# Nanobody mutations against a bacterial SH3 domain

The target is a bacterial SH3 domain from Anaerostipes hadrus.

Target sequence: MKATVCNCEKLCVRANPSKDSNVLTIIDVDTVLECELGESTDWCSITKINGIPAIGYCMSRYLKTDESNNRKEVKHG

Starting nanobody, numbered sequentially along the chain: QVQLVETGGGLVQPGGSLRLSCTASGFTFSLEAMTWYRQAPGKQRELVAVISNDGGSTNYTDSVRGRFTISRDNTKNMVYLQMNSLKPEDTAVYYCNVQGRDSWGQGTQVTVSS

The two are predicted to dock like this:
Amino acid sequence: MKATVCNCEKLCVRANPSKDSNVLTIIDVDTVLECELGESTDWCSITKINGIPAIGYCMSRYLKTDESNNRKEVKHG
Amino acid sequence: QVQLVETGGGLVQPGGSLRLSCTASGFTFSLEAMTWYRQAPGKQRELVAVISNDGGSTNYTDSVRGRFTISRDNTKNMVYLQMNSLKPEDTAVYYCNVQGRDSWGQGTQVTVSS
């Protein structure tokens, strides 16, 4: 799913879904990424950052997802 | 200004080995994980390996796992890729970068052919 960094100026992308794991990179607010919610709903597994293949985890609370934004390009008749 | 210089590529026979090097500048190298990518002609760039900022965590794409080893030396601002048991499918230009950055070096050509 597509997601956008929100509710923070900078967000850590980590090696594992844990606050204690190594930081792989730091991304800014409004960065677009592709990710999947894992078994834990607190962490998303990243597959792309800015359209470029990537790996890592970030906290879901700092993402707004396409599902929340993918409403309603509803067509009328 | 971010600068990335990849070296160590060459022509090698299947089953051979190469060691790639990357020198990085223009950012705080010791705070960033480093990633090797590769791109074959007409194909999308793909992630090969990643190493955390302190070297404590690594990960690899499945096709290279067990054959390639990523490492780094933060005192020299360098990241390395040891490539063993090379196959023709490993032929590509190899690039290093930080994940999510769209500023690339020239890369280094690896050609695996008999």

All structures and binding effects here are model predictions, and experiments might show something different.

## A33P + S57T

How does the starting nanobody respond to proline in CDR1 and threonine in CDR2?

Result: Predicted affinity decreases. Originally, A33 rests against target L24, and S57 grazes target A15 and N22. The mutant cannot be placed reliably, so its contacts are unknown. The starting design remains the template, the best design so far.

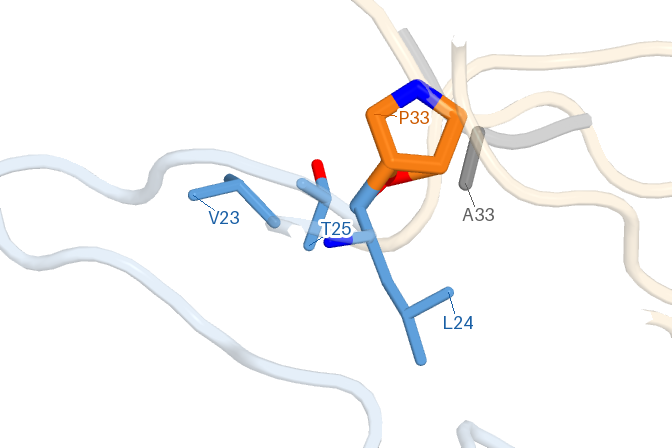
A33P near target V23, L24 and T25, with the old side chain gray, the new one orange and target residues blue. The close-ups each come from a single predicted structure, whose polar contacts are dashed; the text counts only contacts that most of the models share.

## D54N + G100P

What happens when CDR2 loses a negative charge and CDR3 gains a proline?

Result: Predicted affinity decreases, and neither mutation is kept. In the template, D54 hydrogen-bonds to target N22, while G100 brushes target I49, N50 and I52. Proline may restrict the loop, but there is no dependable pose to confirm this.

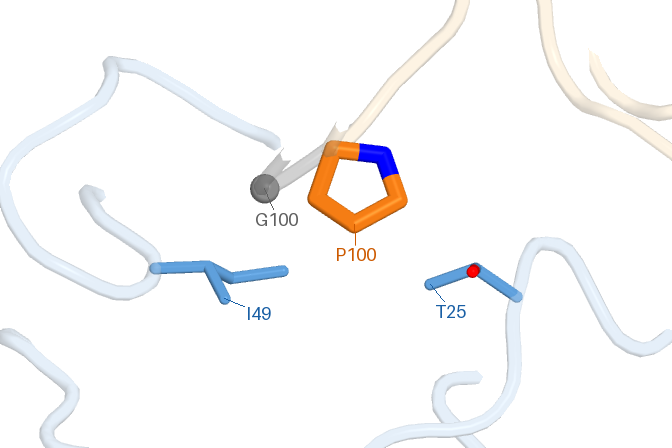
G100P beside target T25 and I49.

## Q99Y

What does an aromatic ring do in place of this CDR3 glutamine?

Result: Predicted affinity is about unchanged, so the template stays. Tyrosine keeps glutamine's packing and hydrogen bond at target I55, and trades target A54 for L24, T25 and I49. Binder N59 gains a hydrogen bond to the target A15 backbone, but binder Y37 and W104 lose their packing against target I52, perhaps offsetting the gains.

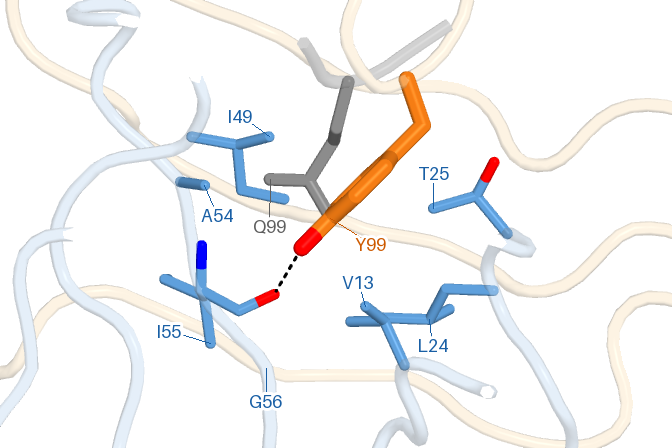
Q99Y among target V13, L24, T25, I49, A54 and I55.

## G56S + V98L

How do a serine in CDR2 and a leucine in CDR3 fare together?

Result: Predicted affinity holds roughly level, and the pair is dropped. S56 hydrogen-bonds to target N22, which glycine only skimmed, but binder S52 loses its own bond and packing there. Neither valine nor leucine at 98 touches the target consistently.

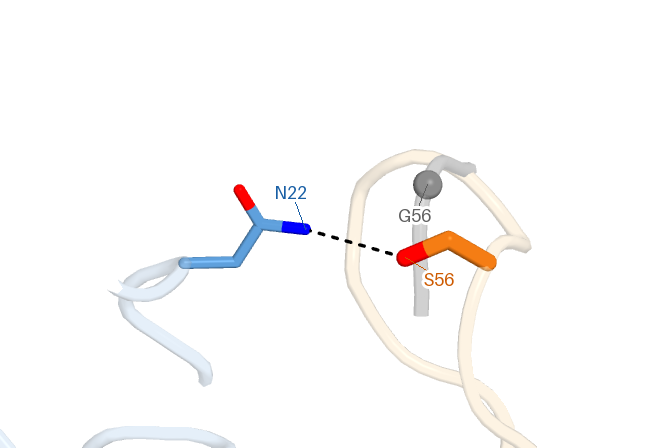
G56S next to target N22.

## N59M

What follows from exchanging a polar CDR2 asparagine for methionine?

Result: Predicted affinity increases, and this mutant becomes the template. M59 retains asparagine's contact with target I55 and also reaches A15. A longer, flexible, nonpolar side chain probably suits these hydrophobic neighbors better than an amide.

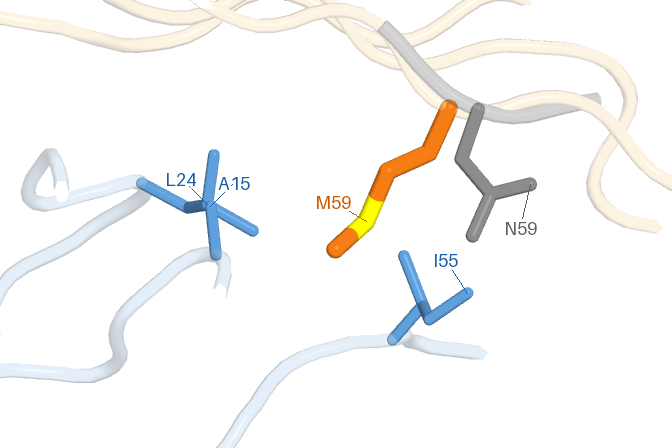
N59M with target A15, L24 and I55.

## G56L + G100D

What if a CDR2 glycine becomes leucine and a CDR3 glycine becomes aspartate?

Result: Predicted affinity decreases sharply, leaving the template in place. There, G56 lightly touches target N22, and the G100 backbone hydrogen-bonds to target N50. Added bulk or charge may disturb these sites, but the mutant has no trustworthy pose.

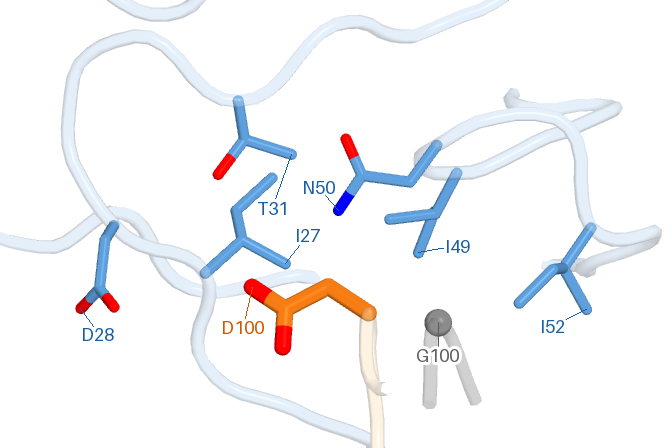
G100D near target I27, D28, T31, I49, N50 and I52.

## Q99W + D102S

How does CDR3 take a bulky tryptophan together with a small serine?

Result: The mutant shows a large decrease in predicted affinity and is discarded. Template Q99 lies against target A54 and I55 and bonds to the I55 backbone, while D102 meets target I52. Tryptophan could be too large, although the new contacts are unresolved and D102S may contribute.

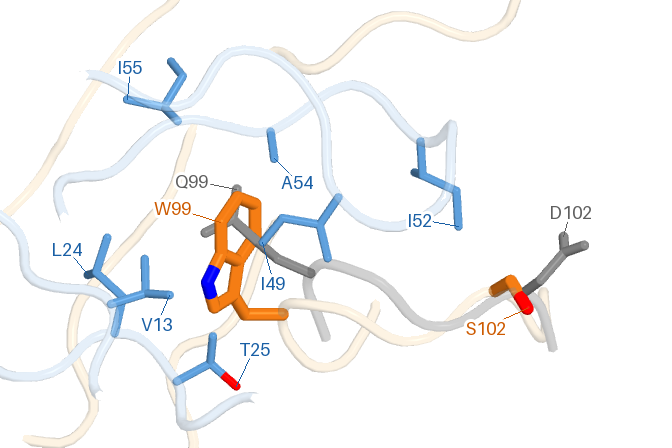
Q99W + D102S with target residues including L24, I49, I52 and I55.

## M59N + G100V

What comes of restoring asparagine in CDR2 while adding valine in CDR3?

Result: Predicted affinity decreases steeply, so the template stands. Its M59 contacts target A15 and I55, and its G100 backbone bonds to target N50. The mutant's placement is uncertain. Undoing the favorable N59M plausibly accounts for some of the loss.

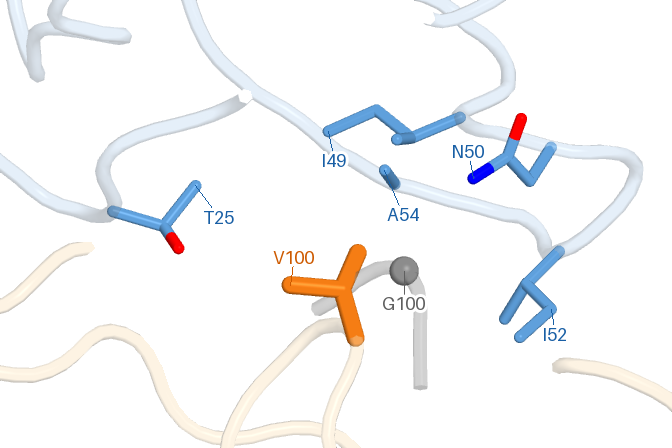
G100V near target T25, I49, N50, I52 and A54.

## G100A + R101L

What is the effect of neighboring nonpolar side chains in CDR3?

Result: Predicted affinity decreases greatly, and both mutations are rejected. Before the change, the G100 backbone bonds to target N50 and R101 just reaches target I52. No convincing complex emerges to explain the loss.

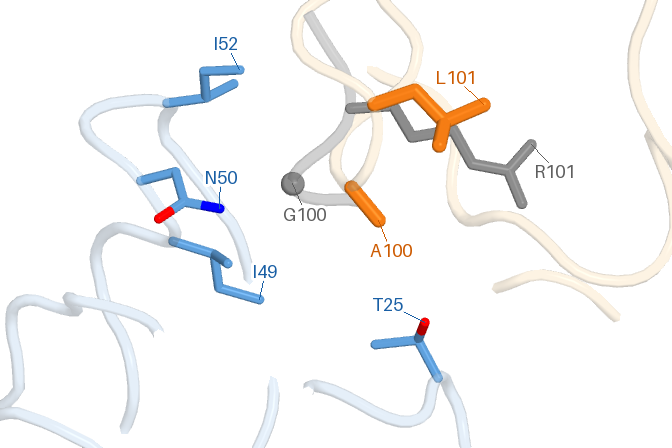
G100A + R101L beside target T25, I49, N50 and I52.

## N53L + G100R

How does the template respond to leucine in CDR2 and arginine in CDR3?

Result: This pair decreases predicted affinity and is set aside. Binder N53 has only marginal contact with target V23, whereas the G100 backbone bonds to target N50. Long, charged arginine may fit poorly there, though the mutant cannot be positioned with confidence.

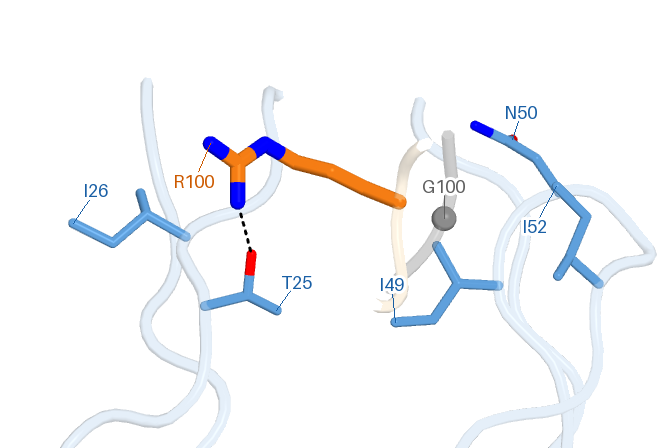
G100R with target T25, I26, I49, N50 and I52.

## S57D + Q99Y

What happens when the CDR3 tyrosine is paired with an aspartate in CDR2?

Result: Predicted affinity increases, and both mutations enter the template. D57 preserves serine's packing and hydrogen bond at target N22, adding contact with A15 and a bond to N16. Y99 keeps glutamine's contacts and extends to target V13, L24, T25 and I49. Binder V50, G100 and W104 lose their interactions with target I55, N50 and I52, respectively.

Aspartate is a good acceptor for asparagine amides. Since Q99Y alone was neutral before M59 was present, the gain may come from D57 or from the combination.

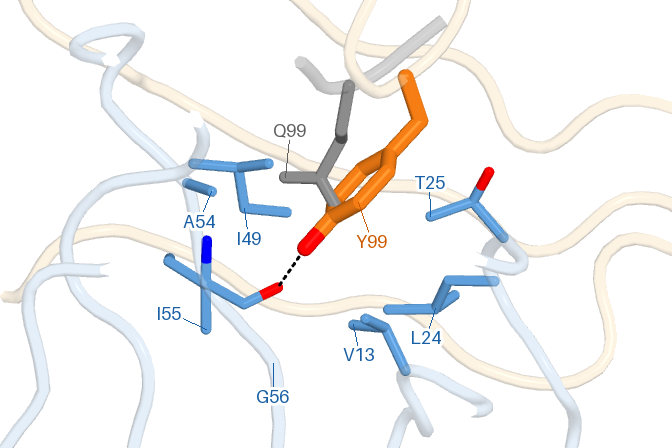
Q99Y amid target V13, L24, T25, I49, A54 and I55.

## G56S + G100V

What do serine in CDR2 and valine in CDR3 do in place of glycines on this template?

Result: Together they increase predicted affinity and are carried forward. Where the glycines made only glancing contact, S56 hydrogen-bonds to target N22 and V100 settles against hydrophobic target I49. Binder V50 stops packing against target L24, as does D57 against target N22. Both mutations appeared earlier in discarded pairs, so their value may depend on the surrounding residues.

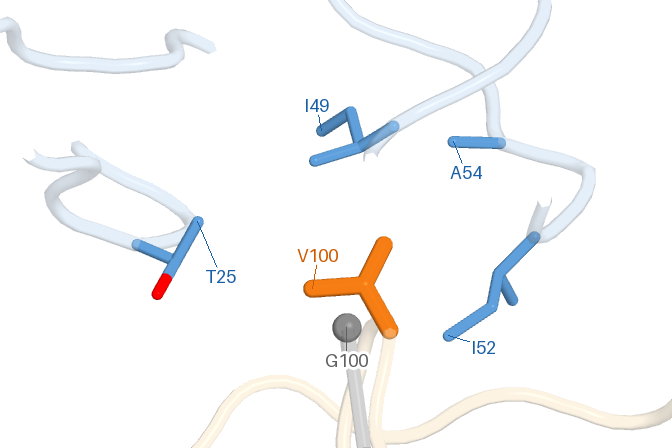
G100V alongside target T25, I49, I52 and A54.

## M59F + D102L

How do phenylalanine in CDR2 and leucine in CDR3 compare with methionine and aspartate?

Result: A large decrease in predicted affinity leaves the template unchanged. M59 spans target A15, L24 and I55, but F59 retains only I55. L102 meets target I52 just as aspartate does. Binder D57 also loses target N16, and Y99 loses target V13. The rigid ring may follow this surface less well than methionine.

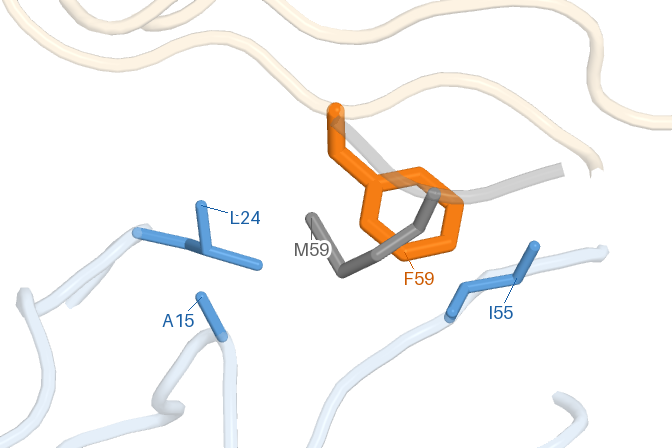
M59F beside target A15, L24 and I55.

## D57T + Y99F

What if CDR2 trades aspartate for threonine and the CDR3 tyrosine loses its hydroxyl?

Result: Predicted affinity decreases strongly, and neither mutation stays. T57 still bonds to target N22 but gives up N16 and A15. F99 loses target V13 and the bond to the I55 backbone, suggesting a role for the hydroxyl. Binder M59 also slips off target L24.

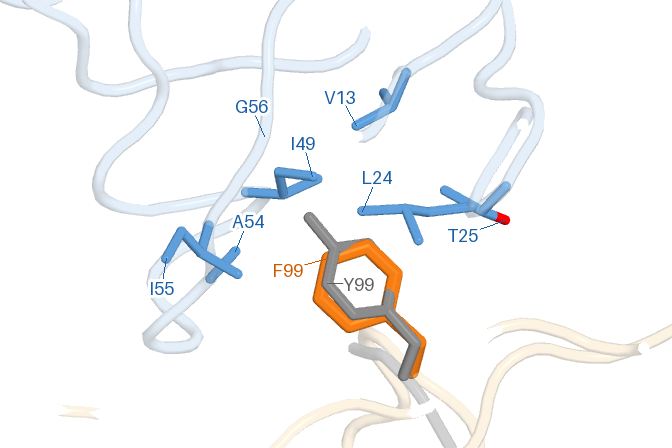
Y99F among target V13, L24, T25, I49, A54 and I55.

## S52G + D57S

What do smaller side chains do at these CDR2 positions?

Result: Predicted affinity decreases, so the template is retained. Binder S52 sits against target N22, whereas G52 only brushes N22 and L24. S57 touches target N22 but lacks aspartate's contact with A15 and its bonds to N16 and N22, a likely source of the loss.

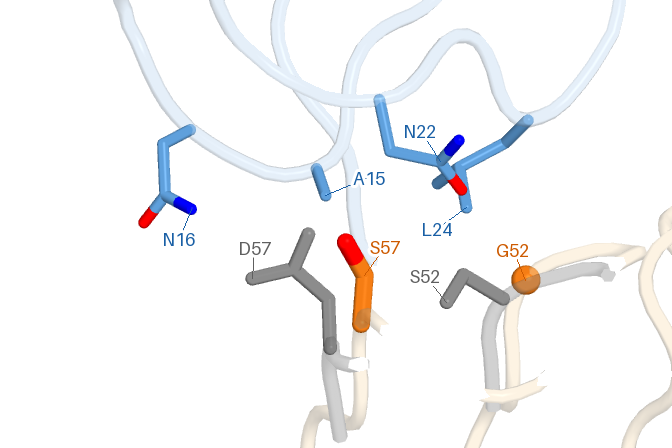
S52G + D57S near target A15, N16, N22 and L24.

## A33V

How does a branched valine compare with alanine in CDR1?

Result: With valine, predicted affinity decreases, and alanine stays. Both contact target L24, but binder Y37, D57 and Y99 lose their interactions with target I52, N16 and V13, respectively. The extra bulk may shift the whole interface.

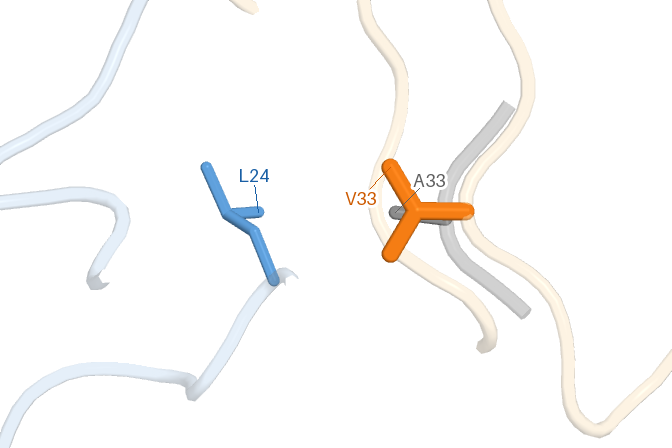
A33V next to target L24.

## The final design: G56S + S57D + N59M + Q99Y + G100V

The best design overall is: QVQLVETGGGLVQPGGSLRLSCTASGFTFSLEAMTWYRQAPGKQRELVAVISNDGSDTMYTDSVRGRFTISRDNTKNMVYLQMNSLKPEDTAVYYCNVYVRDSWGQGTQVTVSS

Its predicted affinity is far higher than the starting nanobody's, and its interface is modelled with moderate confidence.

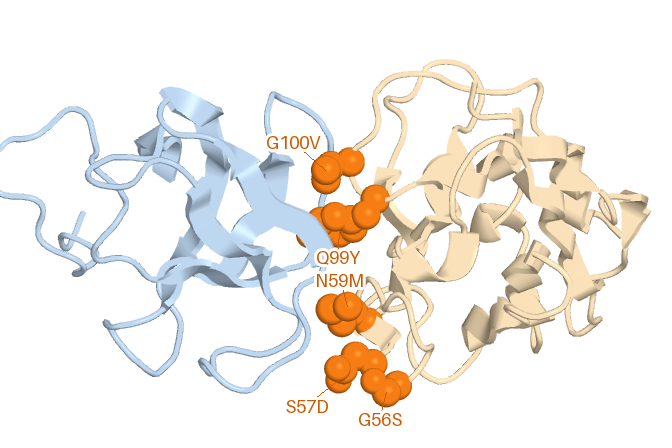
The final complex, with the target pale blue, the binder pale orange and side chains that differ from the start as orange spheres.

## What this target wants from a binder

The predictions favor well-fitted cover for the target's hydrophobic surface. Flexible binder M59 spans target A15, L24 and I55. Binder Y99 combines aromatic packing against target V13, L24, T25 and A54 with a hydrogen bond to the I55 backbone. Small binder A33 meets target L24, while framework Y37 and L47, with CDR3 D102, cover the target loop from I52 to I55.

Around target N16 and N22, the predictions favor short polar CDR2 side chains: serines at 52 and 56, and aspartate at 57. Valine at binder 100 reaches target I49, but is favored only in the design that also carries S56, D57, M59 and Y99.

The clearest mutation to avoid is A33V. Phenylalanine at 59, phenylalanine or tryptophan at 99, replacements for D57, and proline, alanine or charged residues at 100 also accompany lower predicted affinity, though always alongside another mutation, so their individual effects remain uncertain.